# Fitting a minibinder to a ferredoxin subunit

A loop histidine, flanked by a lysine and a leucine, is the landmark of this site on the target, the methanesulfonate monooxygenase ferredoxin subunit from Pseudomonadota. The binder has 67 residues and three helices.

Target sequence: MTWQKVCAADDIANNTLQRFEVDGVAIVVANYGDGFQAIAPYCPHMEEPLHESGILETSGVLTCSKHLWQWDIRTGEMVGMAEKSLLCYEIKVEAGDVLINLEKELVYEYDEEDELDDDDFFN

Starting binder: SFSKEEKREMFIESAKEFLAIAKRLIELGLNEPQYSEKDRKAFTKEAFAKSVKDFVKDFKRRIRRLQ

Every structure and every change in binding described here is computed, not measured. Each round mutates the binder and compares it with the incumbent, the best design so far.

## Round 1

What does F18->W do in helix 1?

Prediction: Affinity falls. F18 rests against target L68 and M81. Tryptophan keeps L68 and hydrogen-bonds to the backbone of target H67, but loses M81. The larger ring probably fits this nonpolar patch less well.

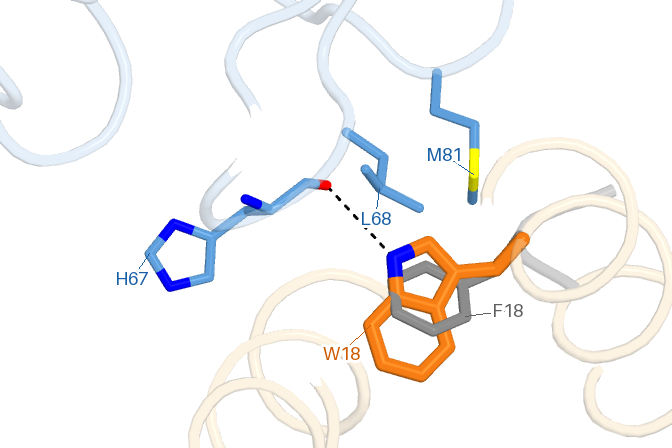
F18->W beside target H67, L68 and M81, with the old side chain gray, the new one orange and target residues blue. Only one of the repeated predictions is pictured each time, with dashes for its possible hydrogen bonds; the discussion ignores those that don't recur across predictions.

## Round 2

How does K7->F + I21->S + R65->Y fare?

Prediction: The variant is a far poorer predicted binder, with no reliable pose. In the incumbent, K7 touches target F121 and hydrogen-bonds to its backbone, I21 lies against target L68 and Q70, and R65 pairs with target E83. Any of the three mutations could be responsible.

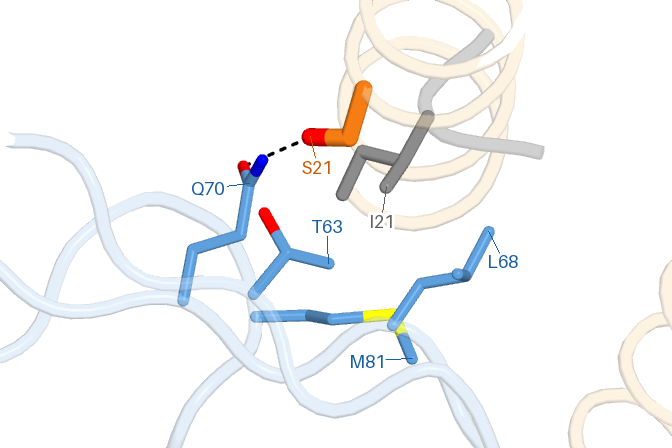
I21->S near target T63, L68, Q70 and M81.

## Round 3

What follows from K60->Y + I63->M + R64->W in helix 3?

Prediction: Affinity drops sharply, and the binder cannot be placed with confidence. The original residues meet the target's tail: K60 bonds to its D118 backbone, K60 and I63 touch its F121, and R64 its L116. Trading two positive charges for bulky rings may suit this acidic stretch badly, though no mutation is isolated.

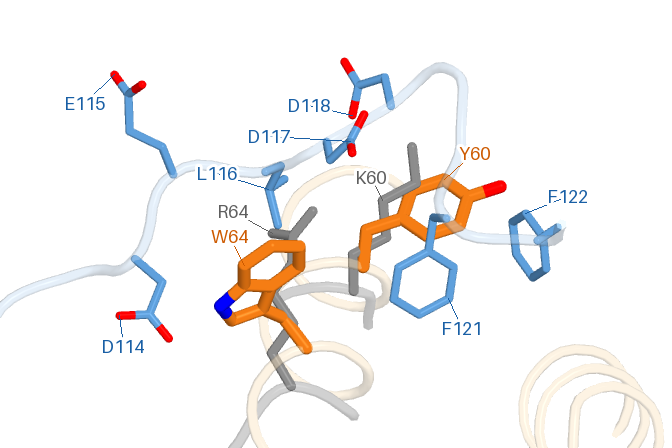
K60->Y and R64->W near target L116, D118 and F121, with the variant laid onto the earlier pose.

## Round 4

Is F11->Y + D58->V a useful pair?

Prediction: Affinity falls steeply. Tyrosine keeps F11's contact with target F122. Valine gives up D58's hydrogen bond to target H45 and leans on target W69, M81 and E83, while binder E17 loses target G80 and M81. The lost bond is a plausible cause, but the added hydroxyl could also matter.

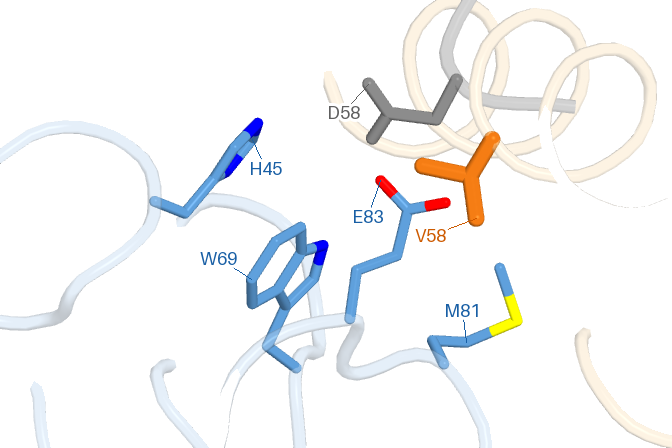
D58->V among target H45, W69, M81 and E83.

## Round 5

What happens with F18->Q?

Prediction: This is a much poorer predicted binder. Glutamine touches target L68 but not M81, and binder S51 loses its bond to the target K66 backbone. Since tryptophan also loses M81, phenylalanine seems to have the shape and nonpolar surface to span both residues.

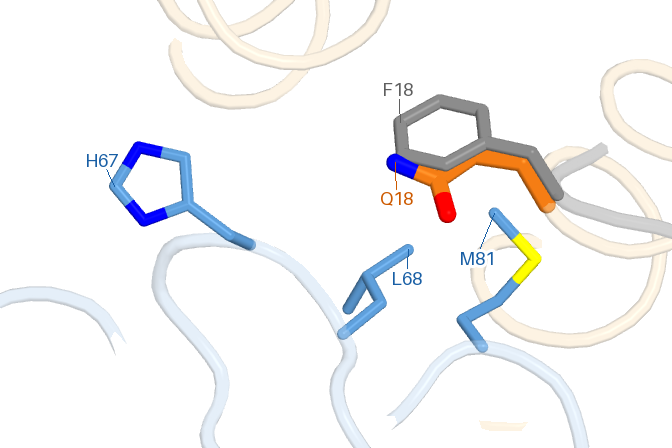
F18->Q beside target H67, L68 and M81.

## Round 6

How does helix 3 take D58->N + F59->V?

Prediction: Affinity falls a long way, leaving no trustworthy pose. D58 bonds to target H45, and F59 nestles against target F121 and F122. Asparagine removes a charge and valine an aromatic ring, and their effects cannot be separated.

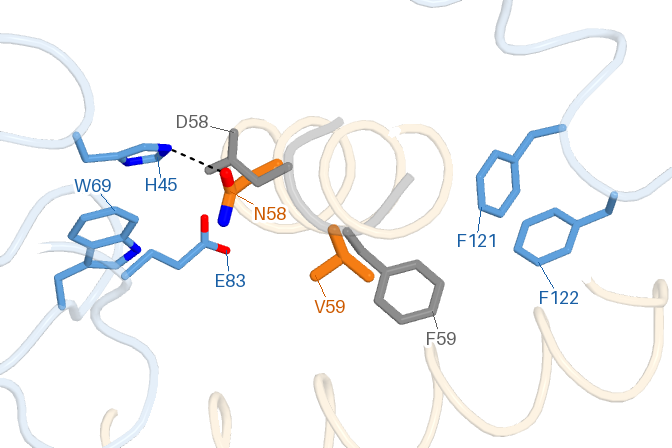
D58->N and F59->V near target H45, F121 and F122.

## Round 7

Does R61->Q make a difference?

Prediction: Affinity is about level, and the incumbent stays. R61 forms salt bridges with target E83 and E113, whereas glutamine only grazes target E113 and D114. New bridges, from binder R64 to target D118 and binder R65 to target E113, may compensate.

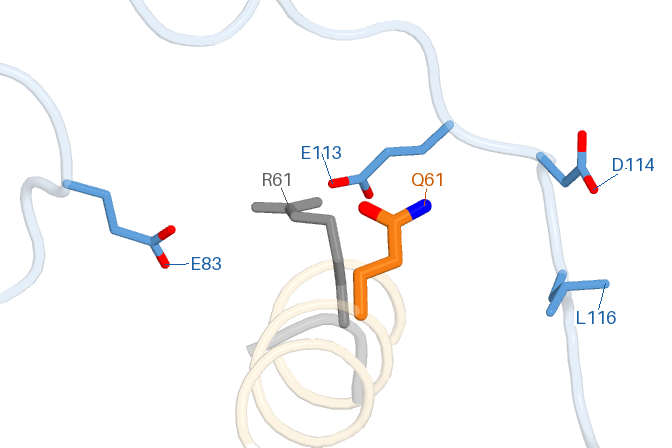
R61->Q near target E83, E113 and D114.

## Round 8

What comes of F18->I + I21->S?

Prediction: The result is a far poorer predicted binder whose placement is uncertain. F18 and I21, roughly a helical turn apart, both cover target L68. Shrinking them together probably strips away that packing, though each one's share is unknown.

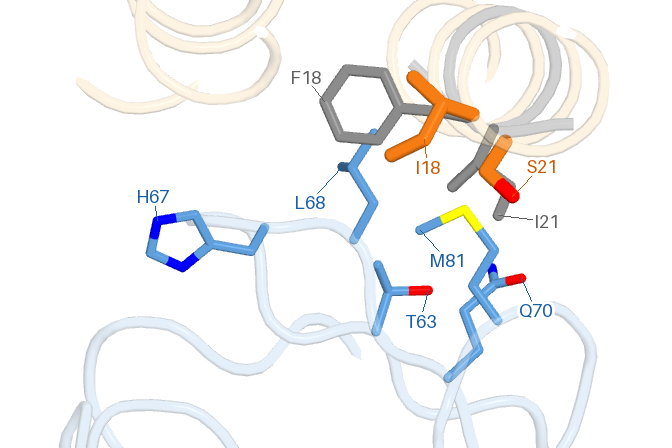
F18->I and I21->S around target L68, Q70 and M81.

## Round 9

What about I21->Q alone?

Prediction: Affinity plunges, and no dependable pose emerges. I21 normally sits against target L68 and Q70, and here a single polar replacement is enough to undo the modelled complex. A need for nonpolar packing at this position would also fit both serine variants.

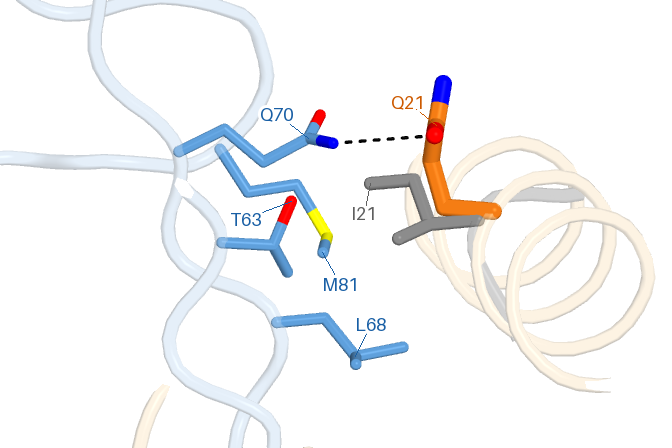
I21->Q near target T63, L68, Q70 and M81.

## Round 10

Where does L25->N + K38->R lead?

Prediction: Affinity is much lower, with no convincing pose. L25 contacts target I55 and T63, while K38 touches target I55 and bonds to the backbone of target H51 and G54. Asparagine's polarity or arginine's bulkier tip could each upset the fit.

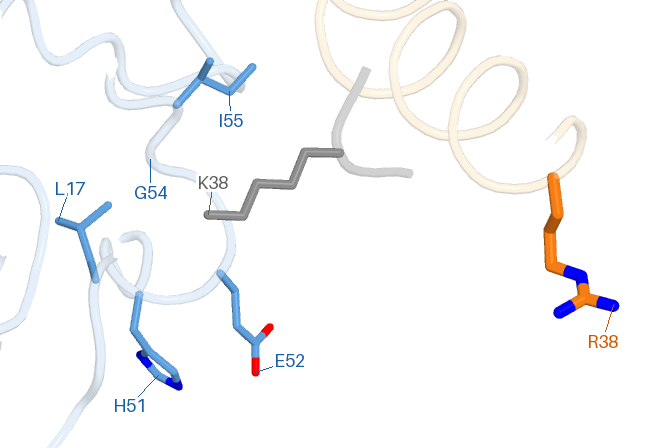
K38->R near target H51, G54 and I55, with the variant laid onto the earlier pose.

## Round 11

How does I21->R + L28->I + D58->I compare?

Prediction: It is a much poorer predicted binder, and its position is unresolved. The mutations put a charge where I21 meets target L68, reshape the leucine touching target E57, and remove the group that bonds to target H45. Round 9 makes position 21 a suspect without clearing the others.

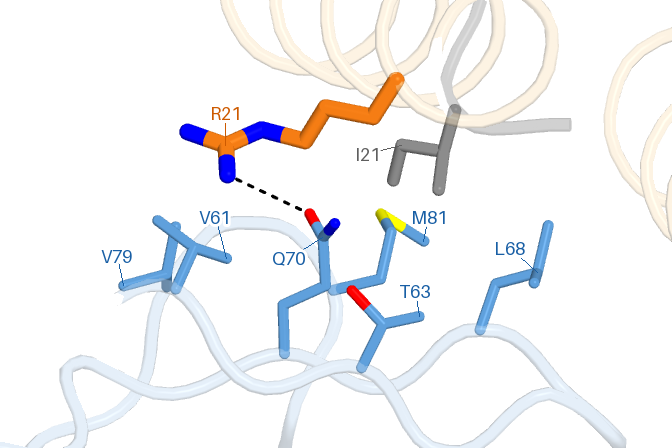
I21->R near target T63, L68, Q70 and M81.

## Round 12

What is the effect of Y35->F + K60->N?

Prediction: Affinity falls heavily. In helix 2, phenylalanine keeps Y35's contact with target I55 but loses both the packing and the backbone hydrogen bond at target L56. Asparagine preserves K60's contacts with target D118 and F121, though not its charge. The missing hydroxyl, the missing charge or both may be to blame.

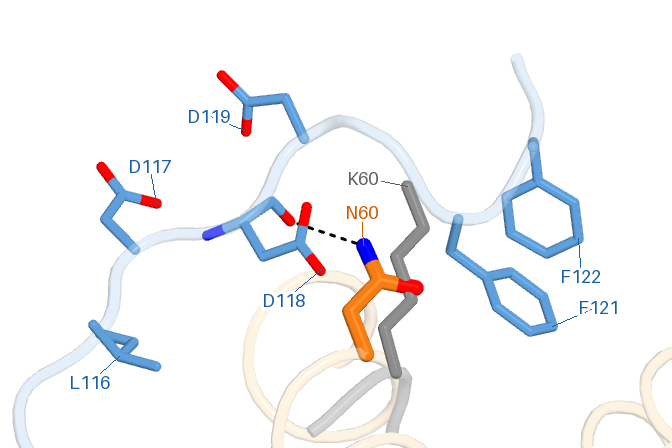
K60->N near target D117, D118 and F121.

## Round 13

What does D54->Q do in helix 3?

Prediction: Affinity rises, and this variant becomes the incumbent. D54 touches and hydrogen-bonds to target H67. Glutamine gives up the bond but lies against target H45, M46 and H67 together. A longer, neutral side chain appears to fill this spot better.

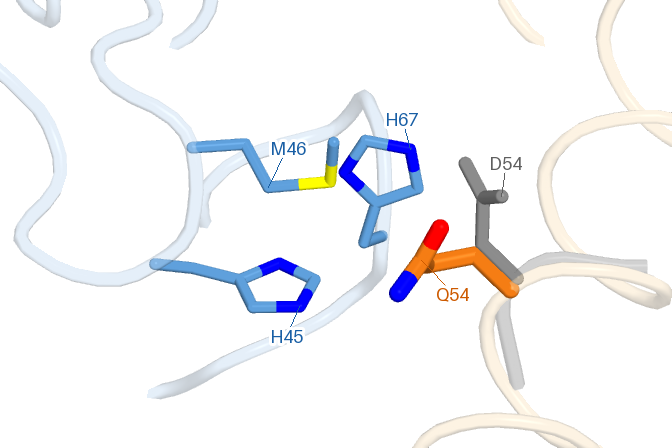
D54->Q beside target H45, M46 and H67.

## Round 14

How does I12->K + N31->K fare in helix 1?

Prediction: It is a better predicted binder, and both mutations carry forward. Neither position has a lasting target contact before or after. Binder Y35 shifts from target I55 and L56 toward target E57 and T58, but the contacts offer no clear explanation. Extra positive charge may complement the acidic target.

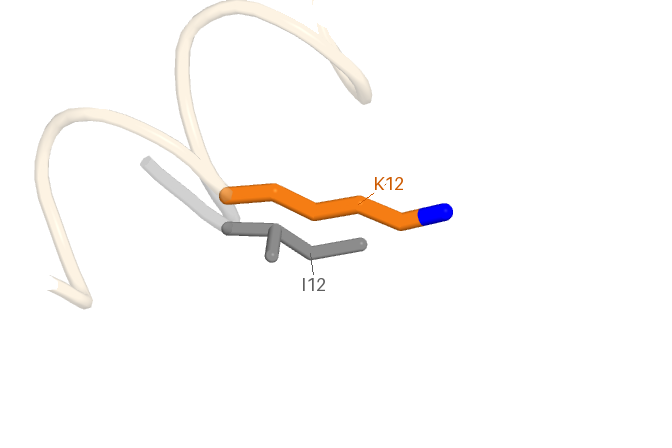
I12->K, with no target residue close enough to draw.

## Round 15

What happens with Q54->E?

Prediction: Affinity falls sharply, so glutamine stays. Glutamate still touches target M46 and H67 but loses H45. The two side chains are nearly the same size, which points to charge, as does glutamine's earlier advantage over aspartate.

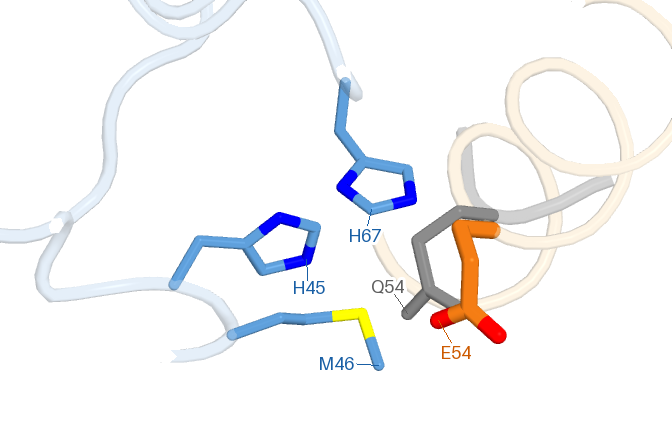
Q54->E beside target H45, M46 and H67.

## Round 16

What follows from L30->K + D39->A + K50->E, one mutation in each helix?

Prediction: Affinity rises, and all three are kept. D39 touches target I55 and K50 brushes target H67, but their replacements make no steady contact, nor does position 30 in either form. Binder Y35 returns to target I55 and regains its L56 backbone bond, and binder K4 gains a bond to the target N123 backbone. The benefit may be indirect and cannot be assigned to one mutation.

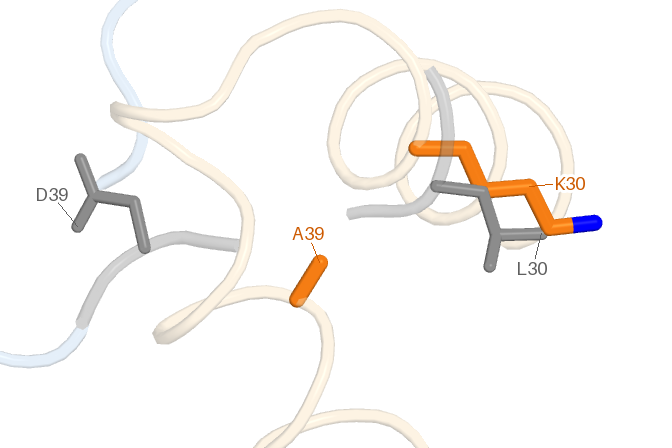
D39->A and L30->K, with the old binder laid onto the new pose and no target residue close enough to draw.

## What the target wants

The best design carries I12->K + L30->K + N31->K + D39->A + K50->E + D54->Q. It is a far better predicted binder than the start, with a confidently modelled interface.

Final binder: SFSKEEKREMFKESAKEFLAIAKRLIELGKKEPQYSEKARKAFTKEAFAESVKQFVKDFKRRIRRLQ

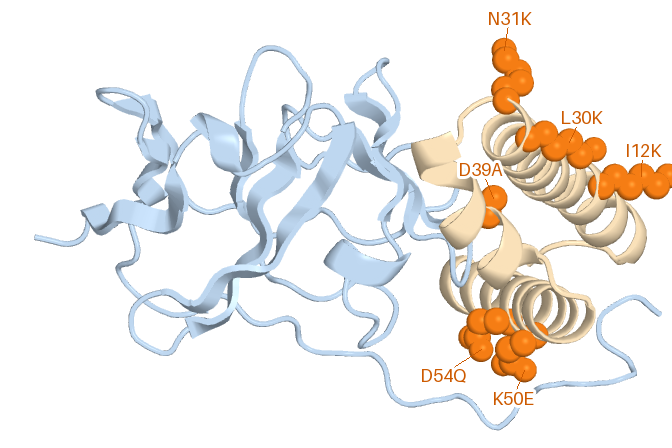
The final complex, with the target pale blue, the binder pale orange and side chains that differ from the start as orange spheres.

The predictions favor phenylalanine at binder position 18 and isoleucine at 21 over target L68 and M81, and neutral glutamine at 54 against target H45, M46 and H67. Single mutations support all three.

Less directly, they favor keeping binder D58 bonded to target H45, binder L25, Y35 and K38 around target I55, and binder F11, F59 and I63 along target F121 and F122. Basic residues in helix 3 pair with the target's acids, although R61 can become glutamine with little predicted change. Positions outside the interface offer room for predicted gains.

The changes to avoid, by these predictions, are a larger ring or a polar group at 18, a polar or charged residue at 21, and a negative charge at 54.